# Shaping a minibinder against a winged helix-turn-helix regulator

The target is a winged helix-turn-helix transcriptional regulator from Actinomycetes, possibly a single domain of the full protein.

Target sequence: MADLEPLTATEEAFWRALMRIVLTLPRHLHNDMVRATGLSSSEYTVIMNLSEAPNRQLRMADLASATGLSPSRTTRVVDDLENRGLVTRRTSSADARSNLAEITAQGLTKLRSAWPSHLSSVRNRVLDHVDPRTLTKAAQALEAVAAQLENDRA

The site is mostly helical. On the target, Met48, Ser51 and Glu52 form one part, with Arg56 in a nearby loop. Another part runs from Ala105 through Leu108, Leu111, Arg112 and Trp115 to Leu119.

The starting binder has 76 residues: PTKFEKAWKLLERMIEIYKESGGAFRAYLNFDRGLKQLGLTKEEEKKIYDIFIDYLEKNGFQKLADILISFEKLLD

The predicted pose of the binder on its target:
């Protein structure tokens, strides 16, 4: 405590820019996704994770963990997707604790049709504004921080 | 270059993305977008899928092959 150093000018600039991105970017990406595809960002993230999972299915607890959504939020998002025919759910009669979500063929097709809009949003909001020569170092720096945060998850 | 040669470059890029990221479906989405831009007939696209599925299976990229198989069925 007695030896805390203030941020350098460069450290402060980096921190302030990161916080501005964290506070504004998610809303822009969400609005872009809904406008272009009718999917919320949470819905997109859920079906993308299911599309990459073994047998294109995950237990609801594993889906919540993979998406970073709370269990209750995950259930609500999956309910909405199921009502739209993009996901199905199963409960085992032998084990009621087994609740699996699986992406449907319609869900895979929806994800495929949404991909160009997602890519355009990422480019317009972020990548078009970044000097390509700095991108590798920027990605490495961000990955180092992200990896540490994932490691400290309790 | 021919449409097939362009499609082959998309296959190579898909494999590269998969190796770099581990995201097989994301790699496929890049391939699919590029392939749609080639103006292929359904018959041409299905032939490309058949050839590329065989190649991916023979070269140890079964996860990518499985994705192509899933979407080939939608081409009728």
């Amino acid at each position: 405590m007695a030896d805390l150093e203030p941020l350098t000018a460069t450290e402060e600039a980096f921190w302030r820019a990161l916080m501005r991105i964290v506070l504004t970017l998610p809303r822009h990406l969400h609005n872009d996704m809904v406008r272009a595809t009718g999917l919320s960002s949470s819905e997109y993230t859920v079906i993308m994770n299911l599309s990459e999972a073994p047998n294109r299915q995950l237990r609801m607890a594993d889906l919540a963990s993979a998406t970073g959504l709370s269990p209750s939020r995950t259930t609500r998002v999956v309910d909405d997707l199921e009502n739209r025919g993009l996901v199905t759910r199963r409960t085992s009669s032998a084990d009621a604790r087994s609740n699996l979500a699986e992406i449907t063929a319609q869900g895979l097709t929806k994800l495929r049709s949404a991909w160009p809009s997602h890519l355009s949003s990422v480019r317009n909001r972020v990548l078009d504004h970044v000097d390509p020569r700095t991108l590798t170092k920027a990605a490495q720096a961000l990955e180092a921080v992200a990896a540490q945060l994932e490691n400290d998850r309790a | 270059p021919t449409k097939f040669e362009k499609a082959w470059k998309l296959l190579e890029r898909m494999i590269e993305i998969y190796k770099e990221s581990g995201g097989a479906f994301r790699a496929y989405l890049n391939f699919d977008r590029g392939l749609k831009q080639l103006g292929l007939t359904k018959e041409e696209e299905k032939k490309i899928y058949d050839i590329f599925i065989d190649y991916l299976e023979k070269n140890g990229f079964q996860k990518l092959a499985d994705i192509l198989i899933s979407f080939e069925k939608l081409l009728d």

All structures and outcomes here are in silico predictions, with binding judged from a modelled interface rather than measured. Each trial mutates the template, the best design so far, and only a variant that ranks higher replaces it. The first template cannot be placed on the target with confidence.

## Helix 2 and the surface around target Trp115

Trial 1 changes Arg33 to Met in binder helix 2. The variant ranks higher and becomes the template. The binder now has a defined position, with Met33 against target Trp115, Pro116 and Leu119. This nonpolar patch probably suits an uncharged side chain better than arginine, whose charge is costly to bury.

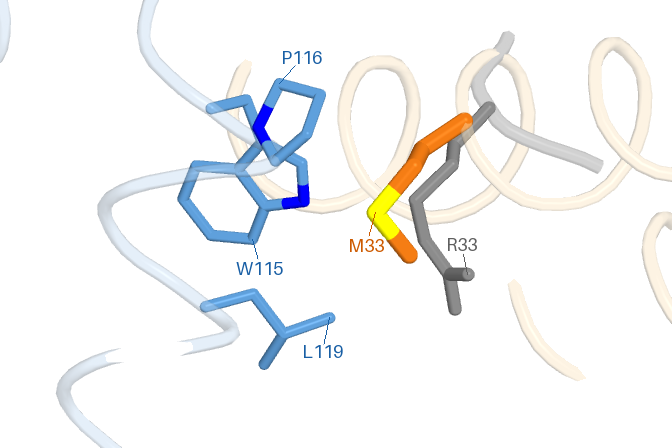
Arg33 to Met, with the old side chain in gray, the new one in orange, and target Trp115, Pro116 and Leu119 in blue. In every panel, a dashed line is a polar contact in that particular model; the text counts only contacts that most of the models share.

Trial 2 pairs Arg26 to Tyr with Met33 to Tyr, both in helix 2. Predicted affinity is about the same. Tyr26 keeps the contact with target Met48 and the backbone hydrogen bond to Glu52, and also reaches Trp115 and hydrogen-bonds to His118. Tyr33 covers the same patch as methionine. The added contacts bring no net gain.

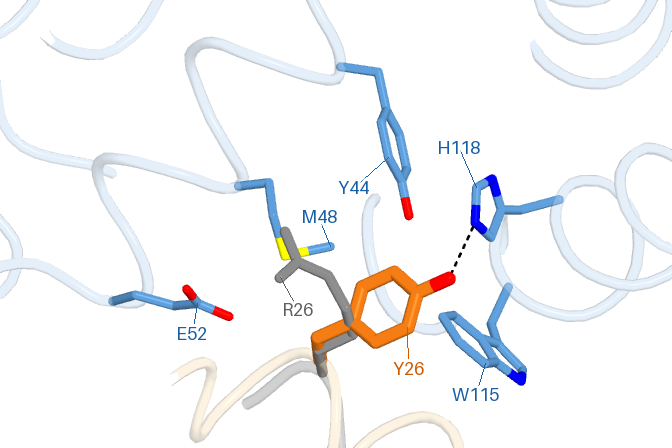
Arg26 to Tyr beside target Met48, Glu52, Trp115 and His118.

## Helix 4 and target Leu108

Trial 3, Ser70 to Phe in helix 4, is expected to enhance affinity and is kept. Serine makes no lasting contact, whereas the ring rests on target Ala105 and Leu108. Binder Asn30 loses its packing against target Trp115, but a hydrophobic foothold outside helix 2 apparently outweighs that.

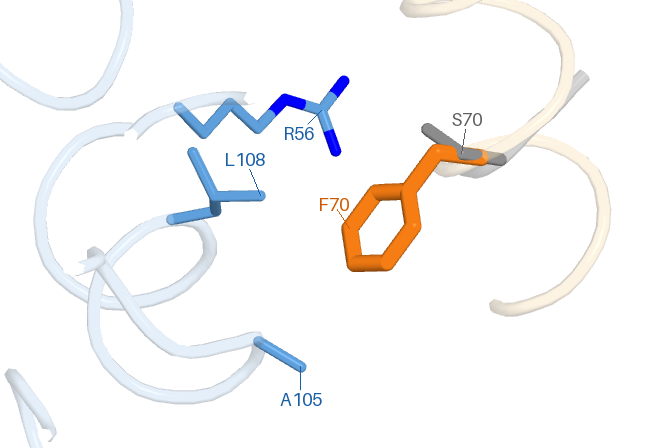
Ser70 to Phe near target Arg56, Ala105 and Leu108.

## Along the face of helix 2

Trial 4 combines Arg26 to Asn with Leu29 to Tyr, and the calculation strongly disfavors the pair. In the template, Arg26 forms a salt bridge with target Glu52, and Leu29 lies against target Arg112 and Trp115. The variant has no reliable placement, and this trial alone cannot say which mutation is responsible.

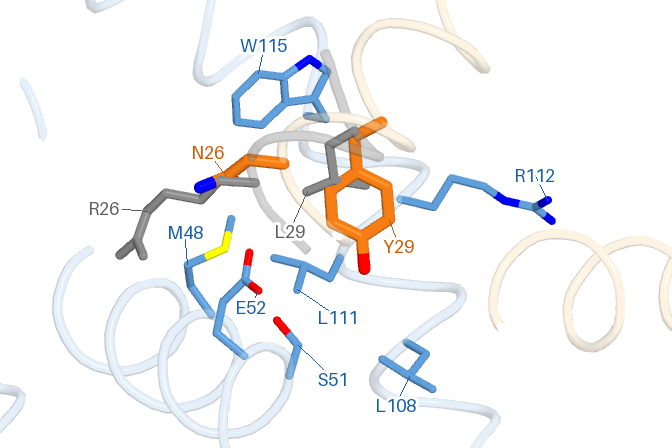
Arg26 to Asn and Leu29 to Tyr, with target residues including Met48, Glu52, Arg112 and Trp115.

Trial 5 changes Phe25 to Leu, and predicted affinity is much lower. Both side chains touch target Ser51, Leu108 and Leu111, but leucine misses Glu52. Its shorter, branched shape may fit less well, though the small change in contacts hardly explains so large a drop.

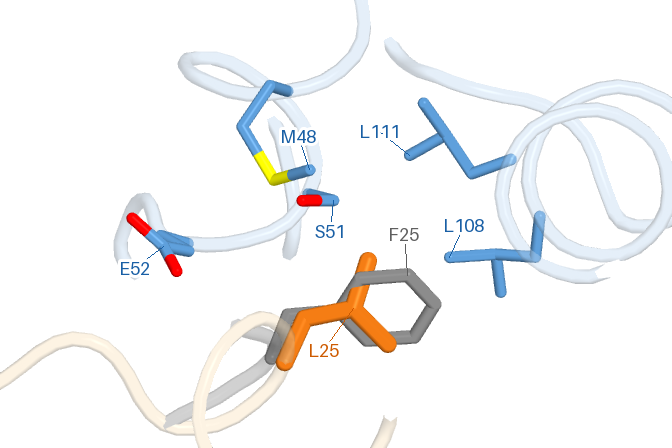
Phe25 to Leu among target Ser51, Glu52, Leu108 and Leu111.

In trial 6, Met33 to Val gives what is expected to be a stronger binder, and the new template. Valine stays on target Trp115 and Pro116 without reaching Leu119 here, while binder Leu29 gains a backbone hydrogen bond to Trp115. A compact side chain may let the helix settle more snugly.

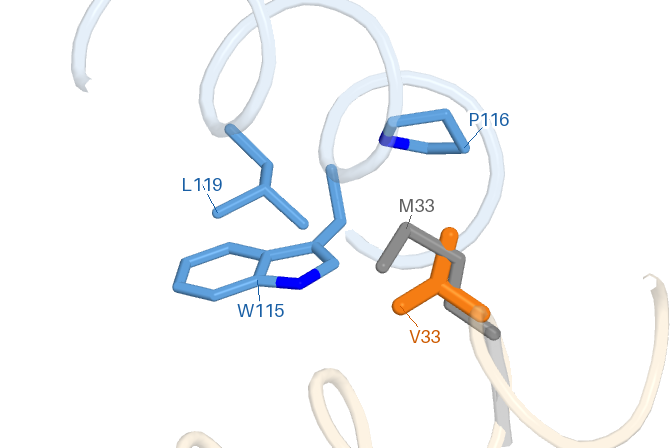
Met33 to Val facing target Trp115, Pro116 and Leu119.

Trial 7 makes Leu29 to Ile and, in helix 4, Leu74 to Pro. The variant ranks lower. Ile29 still meets target Arg112 and Trp115 but lacks the backbone hydrogen bond, and Pro74 gives up a glancing contact with target Thr109. Isoleucine branches nearer the backbone and proline tends to disrupt helices, so either could contribute.

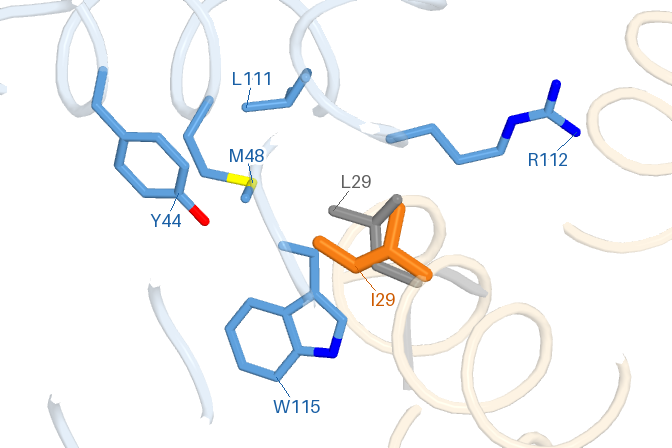
Leu29 to Ile with target Met48, Leu111, Arg112 and Trp115.

Trial 8 joins Gly23 to Lys, in the loop before helix 2, with Phe25 to Met. The calculation favors the pair, and both are carried forward. Lys23 lies against target Glu52, which glycine only grazes. Met25 trades target Leu108 and Leu111 for packing and a backbone hydrogen bond with Glu52. Binder Ala24 also bonds to Glu52 through its backbone, and Leu29 picks up target Leu111. Closer engagement of the glutamate plausibly explains the gain, but neither mutation can be credited alone.

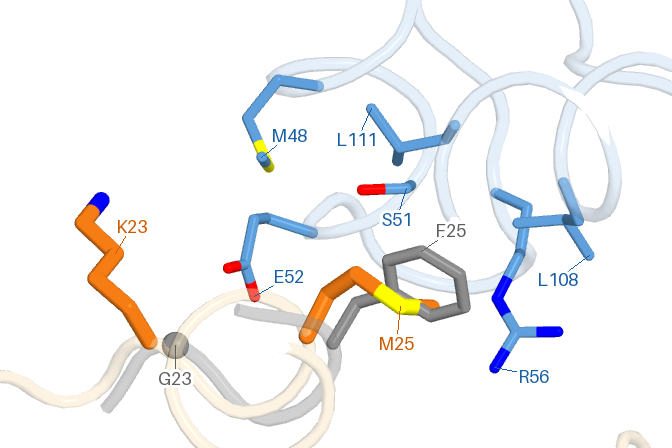
Gly23 to Lys and Phe25 to Met near target Ser51, Glu52, Leu108 and Leu111.

Trial 9, Asn30 to Trp, is expected to reduce affinity. Asparagine only brushes target Trp115, while tryptophan covers it and Leu119. However, binder Leu29 loses target Met48, and Val33 loses target Pro116. The bulky ring seems to make its contacts at its neighbors' expense.

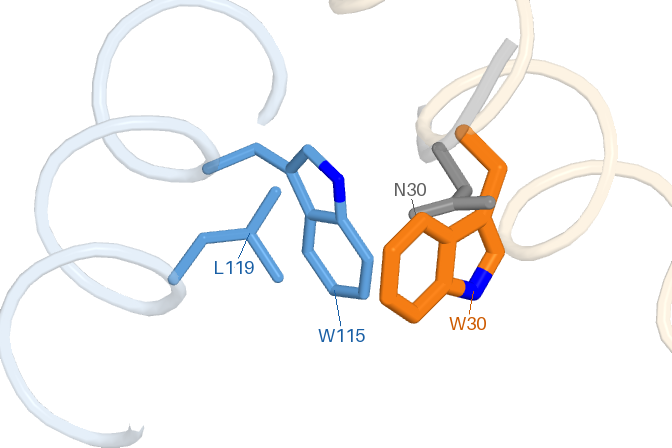
Asn30 to Trp beside target Trp115 and Leu119.

Trial 10 makes Glu20 to Arg in helix 1 together with Arg26 to Val. The ranking hardly moves, so neither is kept. Val26 retains the contact with target Met48 and the backbone bond to Glu52, but cannot form the salt bridge. Arg20 makes one with target Glu143. These effects may cancel, or both may be minor.

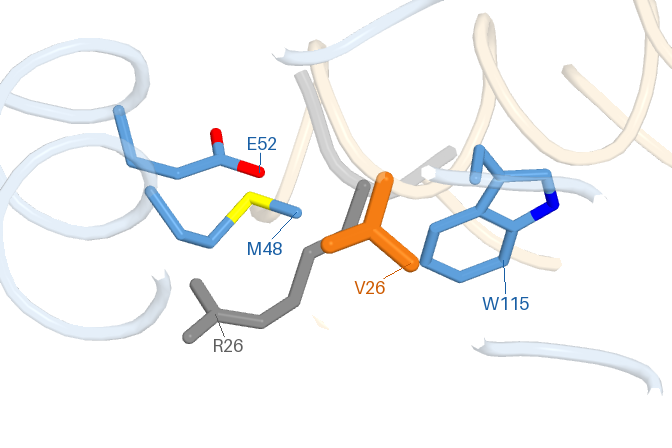
Arg26 to Val with target Met48, Glu52 and Trp115.

Trial 11 tests Leu29 to Tyr alone, and the variant is expected to be a much weaker binder. Like leucine, tyrosine touches target Met48, Leu111, Arg112 and Trp115. It adds a hydrogen bond to the backbone of Leu108 but loses the backbone bond to Trp115. The ring is probably too large here, which could also account for trial 4.

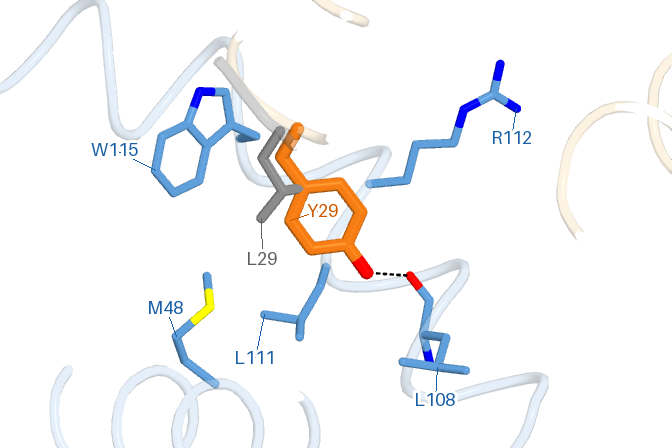
Leu29 to Tyr among target Met48, Leu108, Leu111, Arg112 and Trp115.

## The flanking helices

Trial 12 combines Glu45 to Ser in helix 3 with Phe70 to Tyr, leaving predicted affinity essentially unchanged. Ser45 drops a marginal contact with target Arg112. Tyr70 keeps target Leu108 but not Ala105, and binder Phe71 slips off Leu108. This edge appears to tolerate some rearrangement.

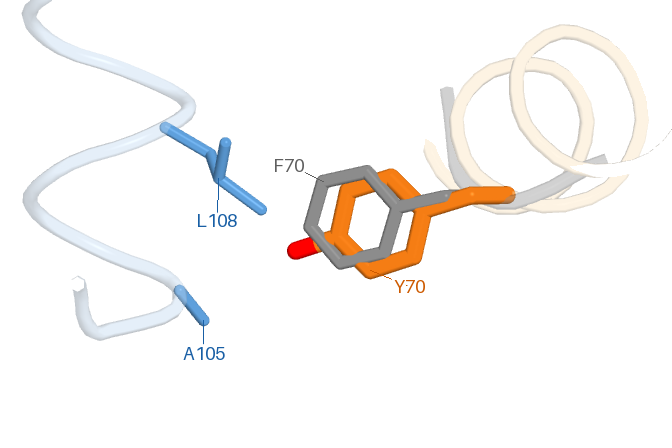
Phe70 to Tyr next to target Ala105 and Leu108.

Trial 13 pairs Glu20 to Arg with Glu72 to Arg in helix 4. The variant ranks higher and becomes the template. Neither position holds a steady target contact before or after, so contacts do not explain the result. Replacing acidic residues with basic ones might improve longer-range electrostatics.

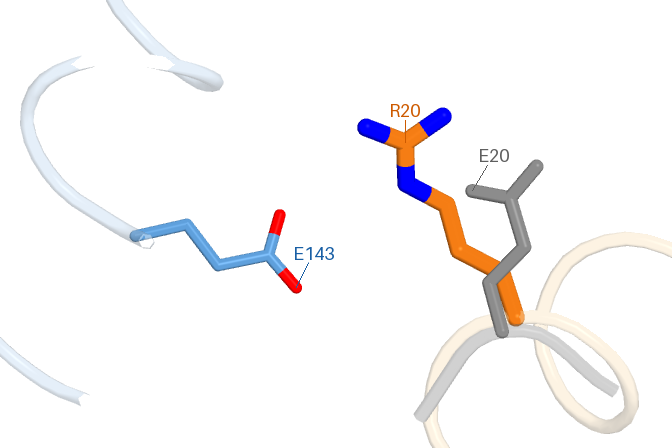
Glu20 to Arg, shown with target Glu143.

## The helix 2 face and its charged surroundings

Trial 14 makes Met25 to Lys and Lys36 to Leu, both in helix 2, and ranks far lower. In the template, Met25 lies against target Ser51 and Glu52, while Lys36 sits near the like charge of target Arg112. The variant can no longer be positioned with confidence. Partly burying a charge at position 25 is one possible cause, though the mutations are not separated.

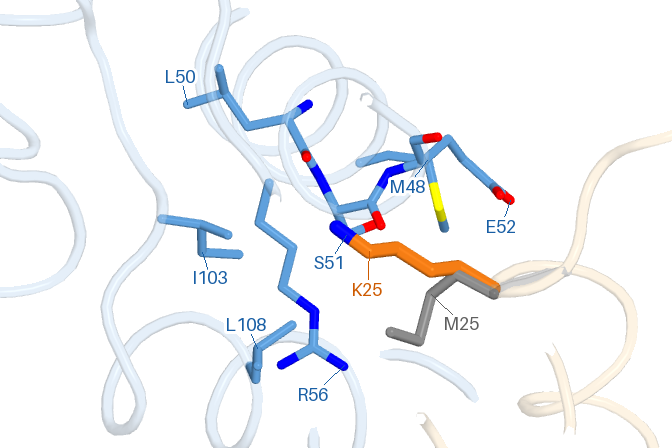
Met25 to Lys, with the variant laid onto the earlier design's pose, near target Met48, Ser51, Glu52 and Leu108.

Trial 15 changes only Lys36 to Gln, and the calculation shows no real preference. Glutamine removes the positive charge near target Arg112 and makes no stable contact itself. The lysine thus seems neither costly nor essential, which points toward position 25 in trial 14 without clearing Leu36.

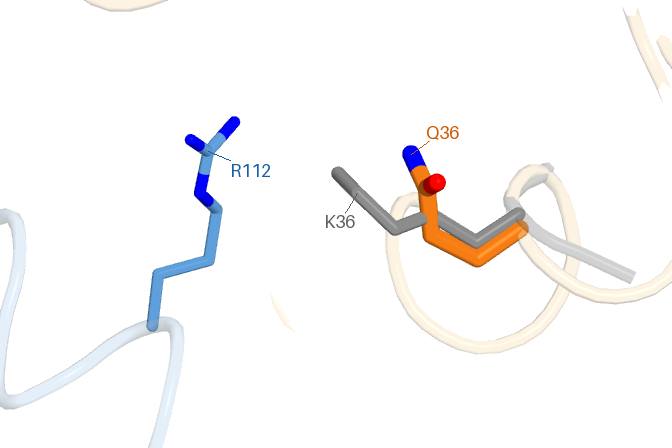
Lys36 to Gln near target Arg112.

With Leu29 to Val in trial 16, predicted affinity is lower. Valine touches target Trp115 and Leu119 but loses Met48, Leu111, Arg112 and the backbone hydrogen bond. Binder Met25 and Tyr28 gain contacts with Trp115 without making up the difference. Valine is probably too short to fill leucine's place.

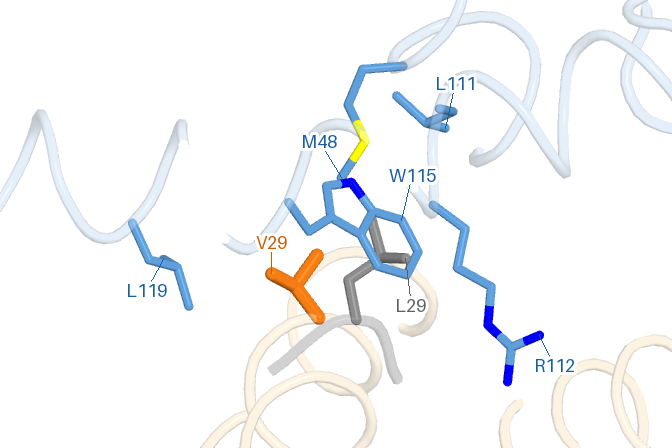
Leu29 to Val with target Met48, Leu111, Arg112, Trp115 and Leu119.

Trial 17 returns Arg20 to Glu and ranks about level with the template, which keeps Arg20. Neither residue has a lasting target contact. Because this variant still carries Arg72, the gain in trial 13 most likely comes from Glu72 to Arg.

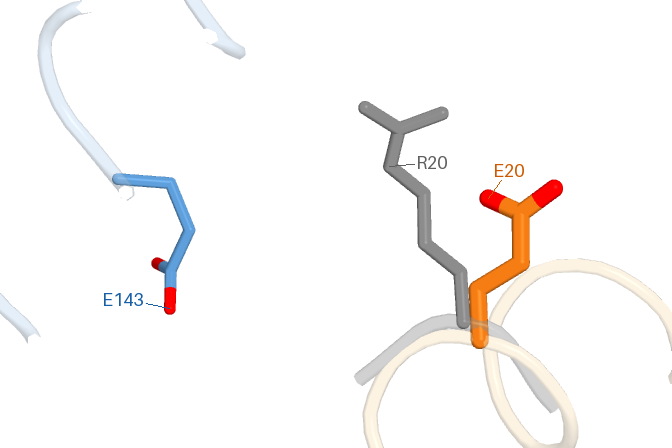
Arg20 to Glu, shown with target Glu143.

Trial 18, Leu29 to Trp, is expected to reduce affinity sharply. Tryptophan touches the same target residues as leucine, but the backbone bond to Trp115 disappears and the binder shifts. Its Tyr28 lets go of target Arg112, and its Phe70 leaves target Ala105. An oversized side chain here appears to disturb the wider interface.

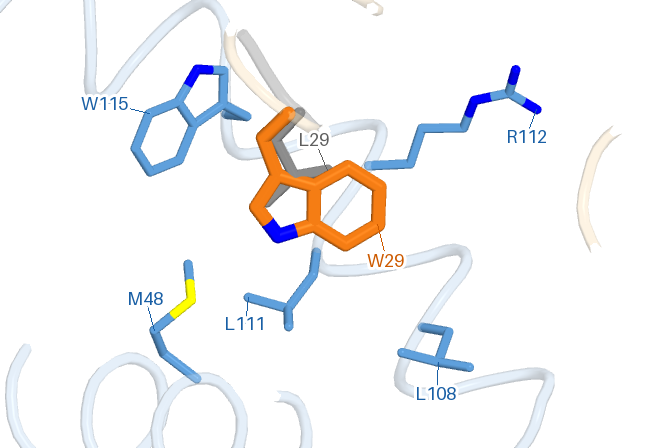
Leu29 to Trp among target Met48, Leu108, Leu111, Arg112 and Trp115.

## The whole interface

The best design is the template from trial 13. It ranks far above the start, has a confidently predicted interface, and differs by carrying Arg20, Lys23, Met25, Val33, Phe70 and Arg72.

Final sequence: PTKFEKAWKLLERMIEIYKRSGKAMRAYLNFDVGLKQLGLTKEEEKKIYDIFIDYLEKNGFQKLADILIFFRKLLD

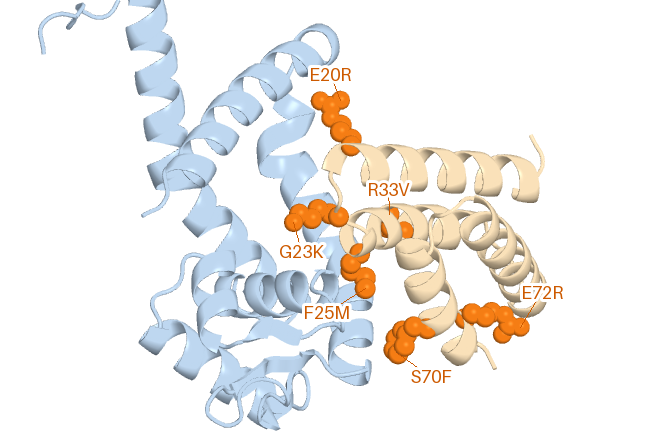
The final complex, with the target in pale blue, the binder in pale orange, and side chains that differ from the start as orange spheres.

The predictions favor a binder whose helix 2 carries the interface, with leucine at position 29 fitted among target Met48, Leu111, Arg112 and Trp115. Position 33 does best with a compact nonpolar residue, and in the final model valine reaches target Trp115, Pro116 and Leu119. On helix 4, an aromatic residue at position 70 is favored, joining Phe71 on target Leu108.

Around this core, the favored design engages target Glu52 through Lys23, Met25 and the backbone of residues 24 to 26. Arg26 adds a salt bridge that appears replaceable. Binder Tyr28 and Asp32 hold target Arg112 by a hydrogen bond and a salt bridge, though neither is varied here. Arginine also seems preferred at position 72, despite making no steady contact.

The predictions argue against arginine at 33, tryptophan at 30, leucine and probably lysine at 25, and a shorter side chain at 29. Above all, they disfavor aromatic rings at 29, where fit appears to matter more than size.